Substitutions in an antibody Fv against a dihydroorotate dehydrogenase subunit

The target is the FAD-binding FR-type domain of the electron transfer subunit of probable dihydroorotate dehydrogenase B (NAD(+)), from Methanothermobacter thermautotrophicus.

Target sequence: NVPEVLEIKRIVEESESVKTFIFSWDFRREVRPGQFVMVWDFRDEKPMSVSLIDPVRSEIGISIRRVGEFTDRVHGLSEGDLLGIRGPYGRGFEL

Starting Fv, with each chain numbered sequentially: VH: QVQLVQSGAEVKKPGASVKVSCKAFGYTFTDFAIHWVRQAPGQGLEWVGWIRPETGNTNYAQKFQGRVTMTRDTSISTAYMELSRLRSDDTAVYYCARLSDSYHGFGIWGQGTMVTVSS VL: DIQMTQSPSSVSASVGDRVTIACRASESIGLALNWYQQRPGKAPQLLIYAAKYLESGVPSRFSGSGSGTDFTLTINSLQPEDFATYYCQQRYRSPWTFGGGTKLEIK

This is the structural model for those sequences.
């Protein structure tokens, strides 16, 4: 299954070690709190939690803590760079 | 049909500025960044930068920082690239381009605008 | 910045030949490699994305392979319309850089 490629719309620096990467998202494709996506940097693929769900702005956010080589590389990316996304996966929380 | 249409050829003297336009058709202009890529005669492709029409945010290659300004007018679905303090080695075809809908690569290109800088 | 080196800079070939063009990145870019075709006087056209996937409408005689730092574009059974210049481009990290190009000429 080839990951969908999305453009980084905005990056929010939450702390020195955590960034939230914001993407446009078509909410015909449901996303729930507590679900995760597989994030692909065209080398490796890792699961990351969906941390922002904003249907009004048609955006999702993926918060990534810098903890190793994969996350270091993703933290080096800028607005306009691309990531592969598969999902969402997992149960999510019932509201 | 998705299309990018650029302004016509320009001849400029060293030290002048040039502003090239790129009008978008067939899609929602604010949904995709417009990239600019240039090609000197007989040479390869060189990325200049991009503008995000929704926000007006830009990102320029370091080589052009301080000389390039990218703007847009969302009411007429048009992006602009202005290059100042022109030198003879700025002679090139300037393309605007947009990522394909899959976002993998530049699937849509303008026809190019020749800019000639000569005394 | 990530530098992209193409080889050869030019190649002469005949219709029906098989041609292979190489592209090397200065650091690993995974699969974030595109190939473009540019015919004389025309804008470039995307041929291959993510190293190996054909863009819609591209003939199956084109193929791409490689990952990391070493990539190849192969054209099987060359056709008259294939005589053009070919560019690789990394899109792993901004600024997105192009190789120097490989000009494919008729023998």
């Amino acid at each position: 299954n080839v990951p969908e490629v999305l453009e980084i719309k905005r990056i929010v620096e939450e702390s020195e070690s955590v960034k939230t990467f914001i993407f446009s998202w078509d909410f015909r494709r449901e996303v729930r709190p507590g679900q995760f996506v597989m994030v692909w940097d065209f080398r490796d693929e890792k699961p990351m939690s969906v941390s922002l769900i904003d249907p009004v702005r048609s955006e999702i956010g993926i918060s990534i803590r810098r903890v190793g080589e994969f996350t270091d590389r993703v933290h080096g990316l800028s607005e306009g760079d691309l990531l592969g996304i598969r999902g969402p996966y997992g149960r999510g929380f019932e509201l | 049909q998705v299309q990018l249409v650029q302004s016509g050829a320009e001849v400029k003297k060293p030290g002048a500025s040039v502003k090239v336009s790129c009008k978008a058709f067939g899609y929602t202009f604010t949904d995709f960044a417009i990239h600019w890529v240039r090609q000197a005669p007989g040479q390869g492709l060189e990325w200049v930068g991009w503008i995000r029409p929704e926000t007006g945010n830009t990102n320029y290659a370091q080589k052009f920082q301080g000389r390039v300004t990218m703007t847009r007018d969302t009411s007429i679905s048009t992006a602009y690239m202005e290059l100042s303090r022109l030198r003879s080695d700025d002679t090139a075809v300037y393309y605007c381009a947009r990522l394909s809908d899959s976002y993998h690569g530049f699937g849509i290109w303008g026809q190019g605008t020749m800019v000639t800088v000569s005394s | 910045d990530i530098q992209m080196t193409q080889s050869p800079s030019s190649v002469s070939a005949s219709v029906g030949d098989r041609v292979t063009i190489a592209c090397r990145a200065s650091e690993s870019i995974g699969l974030a490699l595109n190939w473009y075709q540019q015919r004389p006087g025309k804008a470039p056209q995307l041929l291959i994305y993510a190293a190996k996937y054909l863009e819609s409408g591209v003939p199956s005689r084109f193929s791409g392979s490689g990952s990391g730092t070493d990539f190849t574009l192969t054209i099987n059974s060359l056709q008259p319309e294939d005589f053009a210049t070919y560019y690789c481009q990394q899109r792993y990290r901004s600024p997105w850089t192009f190789g120097g190009g490989t000009k494919l000429e008729i023998k």

All structures here are modelled, and every binding outcome is predicted from them rather than measured.

The first mutant puts tyrosine in place of heavy Arg52, in CDR-H2. The arginine forms salt bridges with target Glu7 and Glu79, hydrogen bonds to the backbone of Ile8 and lies against Lys9. The predicted effect on binding is a large impairment. The model cannot place this mutant reliably, plausibly because a neutral ring cannot pair with the glutamates as arginine does. The starting Fv remains the working design.

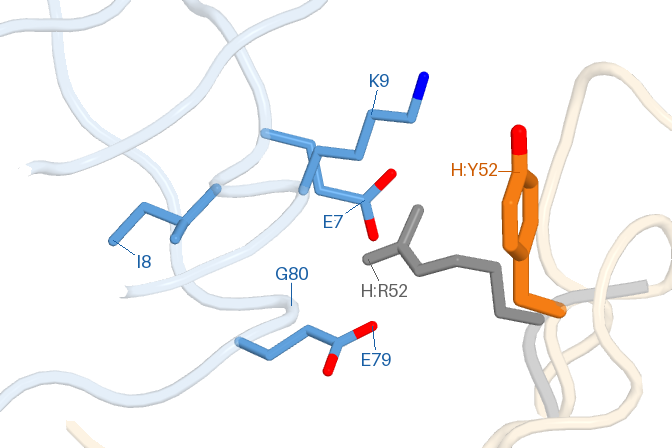
Tyrosine (orange) in place of heavy Arg52 (gray), overlaid on the earlier pose, with target Glu7, Ile8, Lys9 and Glu79 in blue. In every panel, a dashed line is a polar contact in that particular model; some don't hold up in repeat predictions, and the text doesn't count them.

Next comes aspartate in place of heavy Ser102, a CDR-H3 residue that grazes target Val5. Predicted engagement with the target intensifies greatly, and this becomes the working design. The aspartate also only grazes Val5, while heavy His104 loses its packing against target Val5 and light Arg91 its packing against target Leu82. These contacts do not explain the gain.

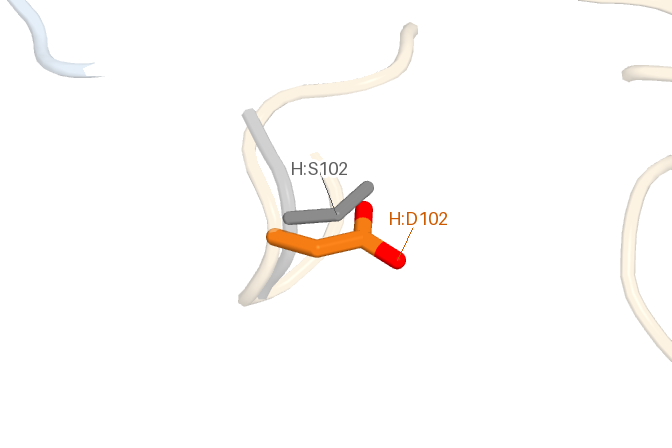
Aspartate in place of heavy Ser102, with no target residue near enough to show.

Glutamate in place of heavy Tyr103 is paired with valine in place of light Trp96. The CDR-H3 tyrosine rests on target Val5, Glu7 and Leu82, and the CDR-L3 tryptophan hydrogen bonds to target Asp81 and touches Leu82. In computed binding, the pair is a step backward from the working design and is dropped. Heavy Glu103 hydrogen bonds to the backbone of target Glu7, but light Val96 holds no lasting contact. Losing both rings probably costs more than new contacts from heavy His104 and light Arg91 repay.

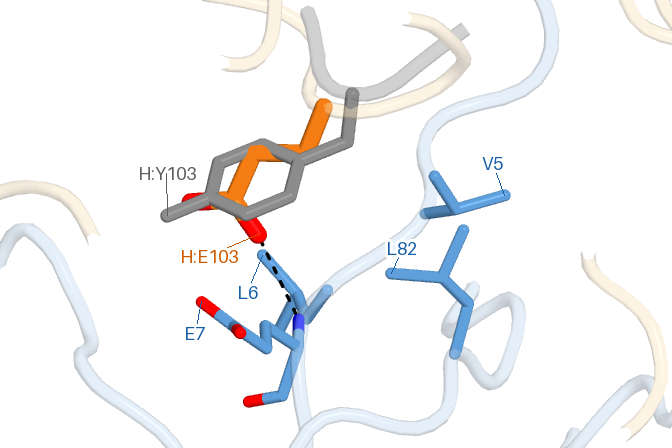
Glutamate in place of heavy Tyr103, with target Val5, Leu6, Glu7 and Leu82.

Another mutant has leucine in place of heavy His104 and glycine in place of light Ser28. The CDR-H3 histidine now has no stable contact, and the CDR-L1 serine only brushes target Arg43. The predicted effect is strongly unfavorable, so neither is kept. No dependable pose emerges. Such sparse contacts cannot account for the loss, though either substitution might alter the shape of its loop.

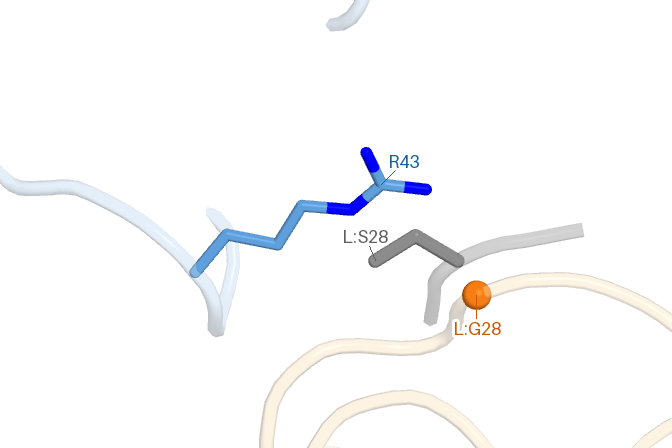
Glycine in place of light Ser28, with target Arg43.

Isoleucine in place of light Arg93 changes a CDR-L3 residue that leans on target Leu77. A severe impairment is predicted, and the working design stands. The mutant's position on the target is uncertain. Isoleucine might seem a natural partner for leucine, but its short, branched side chain may lack the reach or charge that this site favors.

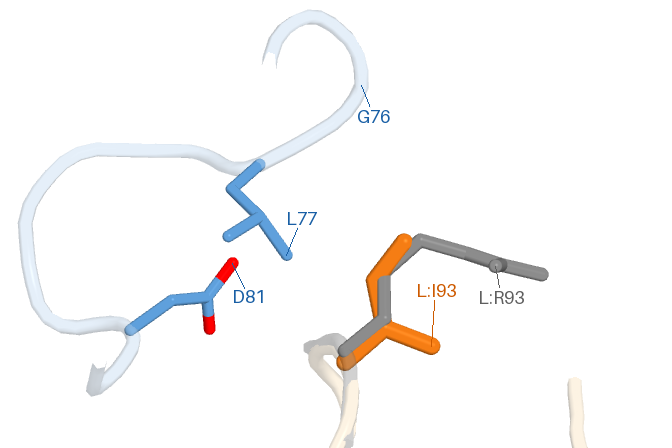
Isoleucine in place of light Arg93, with target Gly76, Leu77 and Asp81.

Serine in place of light Gly30 comes together with asparagine in place of light Arg93. The glycine, in CDR-L1, skims target Phe42 and Arg43, while the arginine meets target Leu77. Modelled engagement fades sharply, and both are set aside. There is no trustworthy complex to inspect. Serine could crowd its loop and asparagine could be too short, but the pair does not separate these effects.

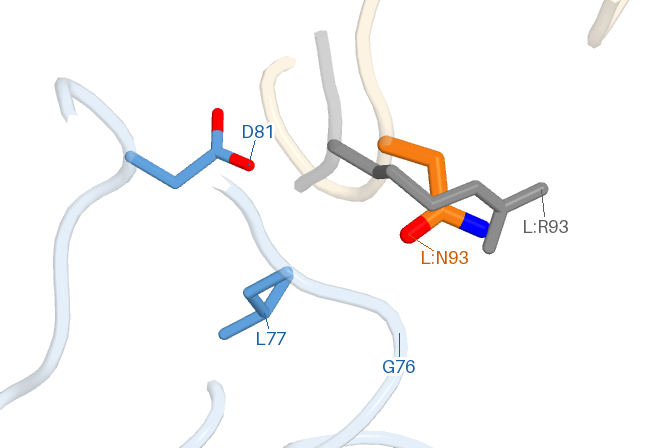
Asparagine in place of light Arg93, overlaid on the earlier pose, with target Gly76, Leu77 and Asp81.

Phenylalanine in place of light Arg93 brings a ring to the same contact with target Leu77. In predicted binding, this is a long step backward, again without a reliable pose, and arginine stays. Branched, polar and aromatic replacements all remove a long, flexible cation, which suggests that its length or its charge, near target Asp81, matters.

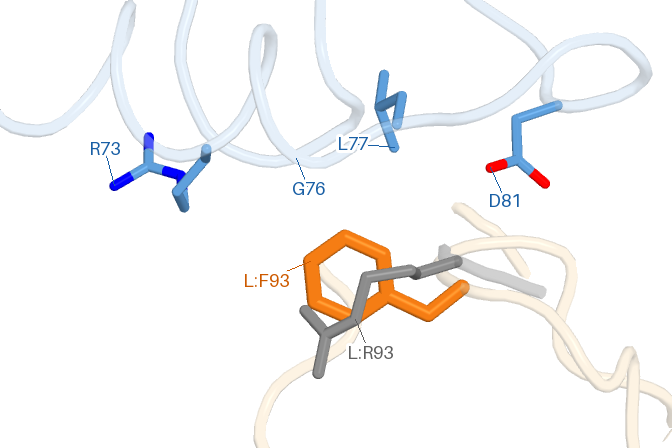
Phenylalanine in place of light Arg93, with target Arg73, Gly76, Leu77 and Asp81.

Tyrosine in place of heavy Asn57 alters a CDR-H2 residue that hydrogen bonds to target Glu79 in the working design. The computed effect is highly unfavorable, and the substitution is discarded. The model settles on no convincing arrangement. Tyrosine can also donate a hydrogen bond, but its hydroxyl probably sits too far out to reproduce this one.

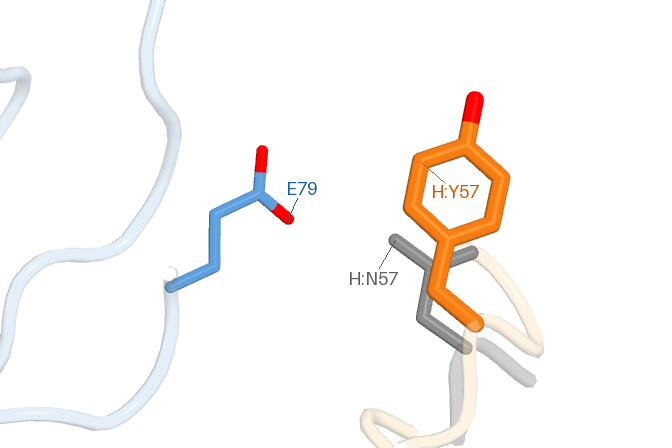
Tyrosine in place of heavy Asn57, with target Glu79.

Aspartate in place of heavy Arg52 reverses the charge of the residue bridging target Glu7 and Glu79. The prediction is a major impairment, leaving the working design unchanged. The new contacts cannot be read with confidence, but a short carboxylate would likely forfeit the salt bridges and be repelled by the glutamates.

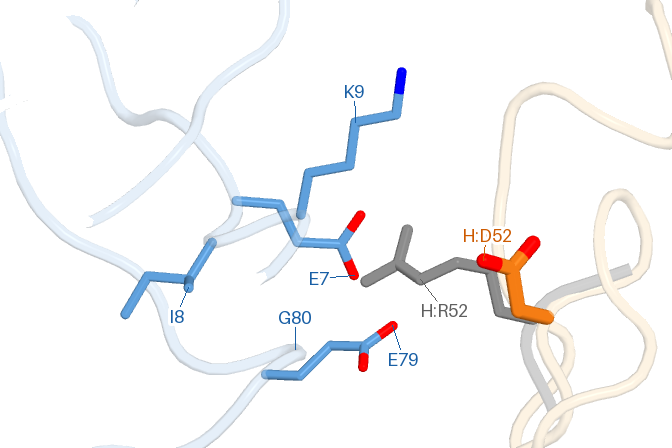
Aspartate in place of heavy Arg52, overlaid on the earlier pose, with target Glu7, Ile8, Lys9 and Glu79.

The next mutant has tyrosine in place of light Ser94, in CDR-L3. The serine hydrogen bonds to target Asp81 through both its backbone and its side chain. Engagement is expected to fade steeply, so serine is retained. The model finds no clear binding geometry. A bulky ring may keep the loop from approaching Asp81 as it does with a small hydroxyl.

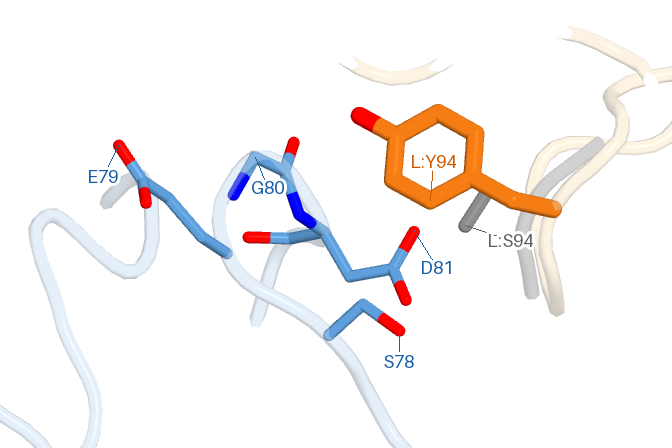
Tyrosine in place of light Ser94, overlaid on the earlier pose, with target Ser78, Glu79, Gly80 and Asp81.

Arginine in place of heavy Leu99 is combined with phenylalanine in place of light Ser94. The CDR-H3 leucine touches target Leu82, and the serine bonds to target Asp81. In modelled binding, the mutant falls far behind the working design and is not kept. Its pose is unresolved. Either a charge beside a hydrophobic residue or a ring replacing the hydroxyl could be responsible.

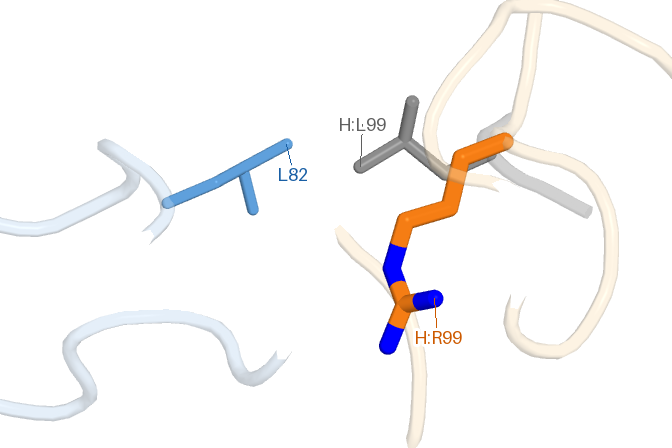
Arginine in place of heavy Leu99, overlaid on the earlier pose, with target Leu82.

Methionine in place of light Leu31 accompanies lysine in place of light Ser94. The CDR-L1 leucine sits against target Trp40 and shares a backbone hydrogen bond with target Phe42, while the serine holds target Asp81. The predicted effect is very unfavorable, and neither carries forward. Methionine preserves the leucine's contacts, and lysine forms a salt bridge with Asp81 and hydrogen bonds to target Ser78 and the Glu79 backbone. However, heavy Trp50 leaves target Gly80, light Arg93 leaves target Leu77, and light Tyr92 shifts its hydrogen bond from target Arg73 to Arg43. The longer lysine may gain its contacts by displacing its neighbors, though methionine could contribute.

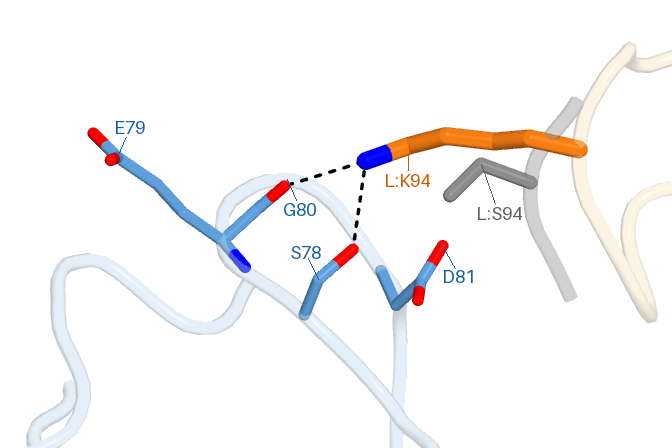
Lysine in place of light Ser94, with target Ser78, Glu79, Gly80 and Asp81.

Phenylalanine in place of light Arg91 changes a CDR-L3 residue now in only glancing contact with target Val5, Phe42 and Leu82. A large improvement is predicted, and the mutant becomes the working design. The ring packs against Phe42 and Leu82. This hydrophobic patch probably suits phenylalanine because burying arginine there strips water from a charge without offering it a partner.

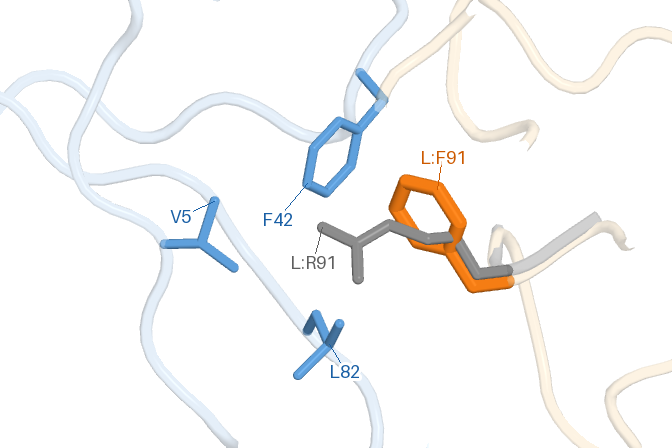
Phenylalanine in place of light Arg91, with target Val5, Phe42 and Leu82.

Isoleucine in place of light Gly30 adds a side chain where the loop lightly meets target Phe42 and Arg43. Computed engagement weakens greatly, so glycine stays. Isoleucine reaches target Arg43 and Arg73, but light Leu31 loses both its contact with target Trp40 and its backbone bond to Phe42, and heavy Tyr103 comes off target Leu82. Added bulk seems to push CDR-L1 out of position, which would also fit the earlier mutant with serine here.

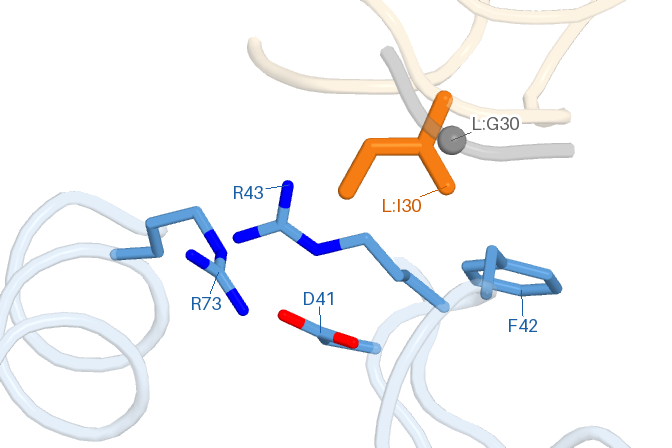
Isoleucine in place of light Gly30, with target Asp41, Phe42, Arg43 and Arg73.

Glutamate in place of heavy Tyr103 returns, now with leucine in place of light Trp96. The tyrosine covers target Val5, Glu7 and Leu82, and the tryptophan contacts target Asp81 and Leu82. In predicted binding, this is a big step back, and the working design is retained. No credible pose results. Leucine, like valine, cannot supply the indole's hydrogen bond, and glutamate probably suits this partly hydrophobic, partly acidic surface poorly. Neither position is tested alone.

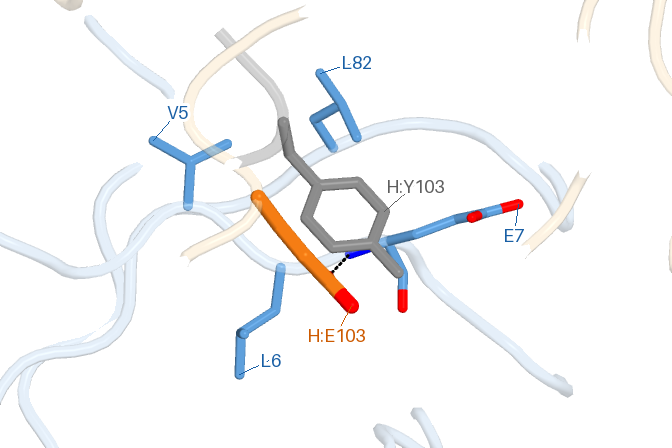
Glutamate in place of heavy Tyr103, beside target Val5, Leu6, Glu7 and Leu82.

Tyrosine in place of heavy Arg52 is tried again, in a working design that now has heavy Asp102 and light Phe91. The arginine still bridges target Glu7 and Glu79. The computed effect is unfavorable, and arginine remains. This time the tyrosine can be placed: it lies against target Lys9 and Glu79 and hydrogen bonds to the Lys9 backbone. The arginine's salt bridges are gone, as is the one from heavy Glu54 to Lys9, and added packing apparently cannot compensate.

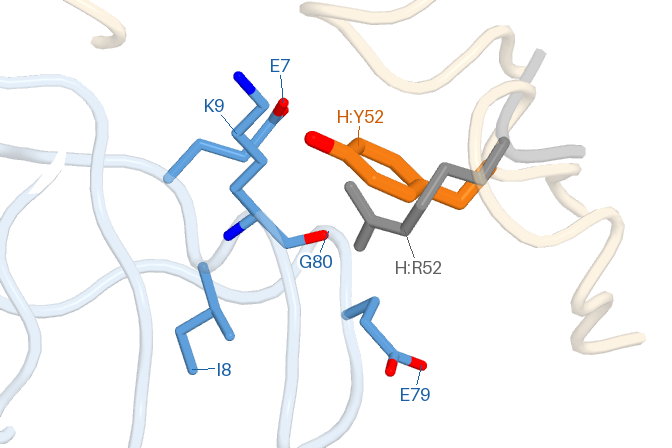
Tyrosine in place of heavy Arg52, with the previous binder overlaid on the new pose, near target Glu7, Ile8, Lys9 and Glu79.

Leucine in place of heavy Ala33 is joined by phenylalanine in place of light Tyr49. The CDR-H1 alanine just reaches target Glu7, and the framework tyrosine has no persistent contact. The prediction is an improvement, and both enter the working design. Leucine packs against Glu7, and phenylalanine against target Val5 and Phe42. Heavy Arg52 regains target Lys9, while heavy Tyr103 gives up target Leu82. Both substitutions plausibly improve the nonpolar fit, but neither can be credited alone.

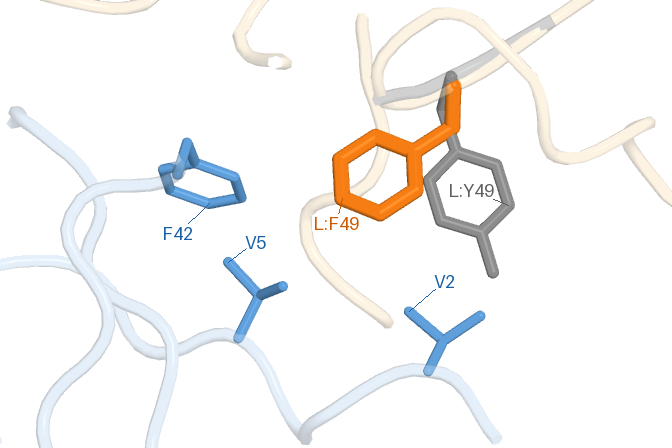
Phenylalanine in place of light Tyr49, with target Val2, Val5 and Phe42.

The best design overall carries heavy Leu33 and Asp102 with light Phe49 and Phe91. Its interface is modelled with confidence, and it is predicted to bind far better than the starting Fv.

Final Fv: VH: QVQLVQSGAEVKKPGASVKVSCKAFGYTFTDFLIHWVRQAPGQGLEWVGWIRPETGNTNYAQKFQGRVTMTRDTSISTAYMELSRLRSDDTAVYYCARLSDDYHGFGIWGQGTMVTVSS VL: DIQMTQSPSSVSASVGDRVTIACRASESIGLALNWYQQRPGKAPQLLIFAAKYLESGVPSRFSGSGSGTDFTLTINSLQPEDFATYYCQQFYRSPWTFGGGTKLEIK

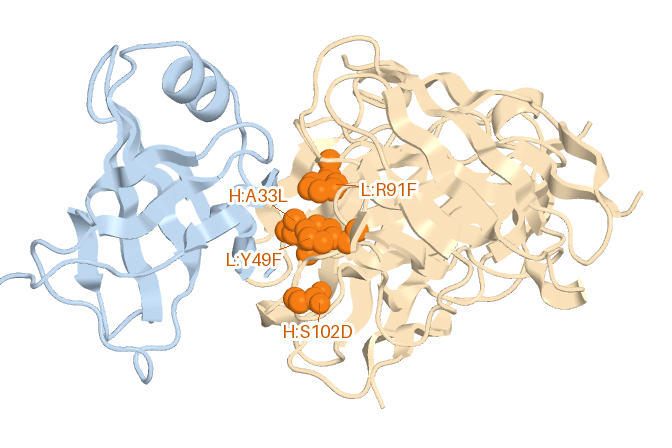
The whole final complex, with the target in pale blue, the binder in pale orange and side chains that differ from the start as orange spheres.

Against this target, the predictions favor uncharged rings over the hydrophobic patch of Val5, Phe42 and Leu82. Light Phe91 is the clearest case, with light Phe49, light Trp96 and heavy Tyr103 supported only by paired substitutions. Around target Glu7, Lys9 and Glu79, they favor matched charges and hydrogen bonds: heavy Arg52 between the glutamates and heavy Asn57 beside Glu79. Heavy Glu54 pairs with the lysine, and heavy Leu33 and Trp50 add packing. Heavy Asp102 is also strongly favored, for reasons the contacts do not reveal.

In the light chain loops, the predictions favor a small hydroxyl at Ser94 facing target Asp81, the long, charged Arg93 beside target Leu77, and Gly30 next to the backbone bond between light Leu31 and target Phe42. They argue against adding bulk at light Gly30, light Ser94 or heavy Asn57, replacing heavy Arg52 or light Arg93, and removing the rings of heavy Tyr103 and light Trp96 together. Judge each new contact alongside whatever it displaces, since a side chain can touch more of the target while predicted binding falls.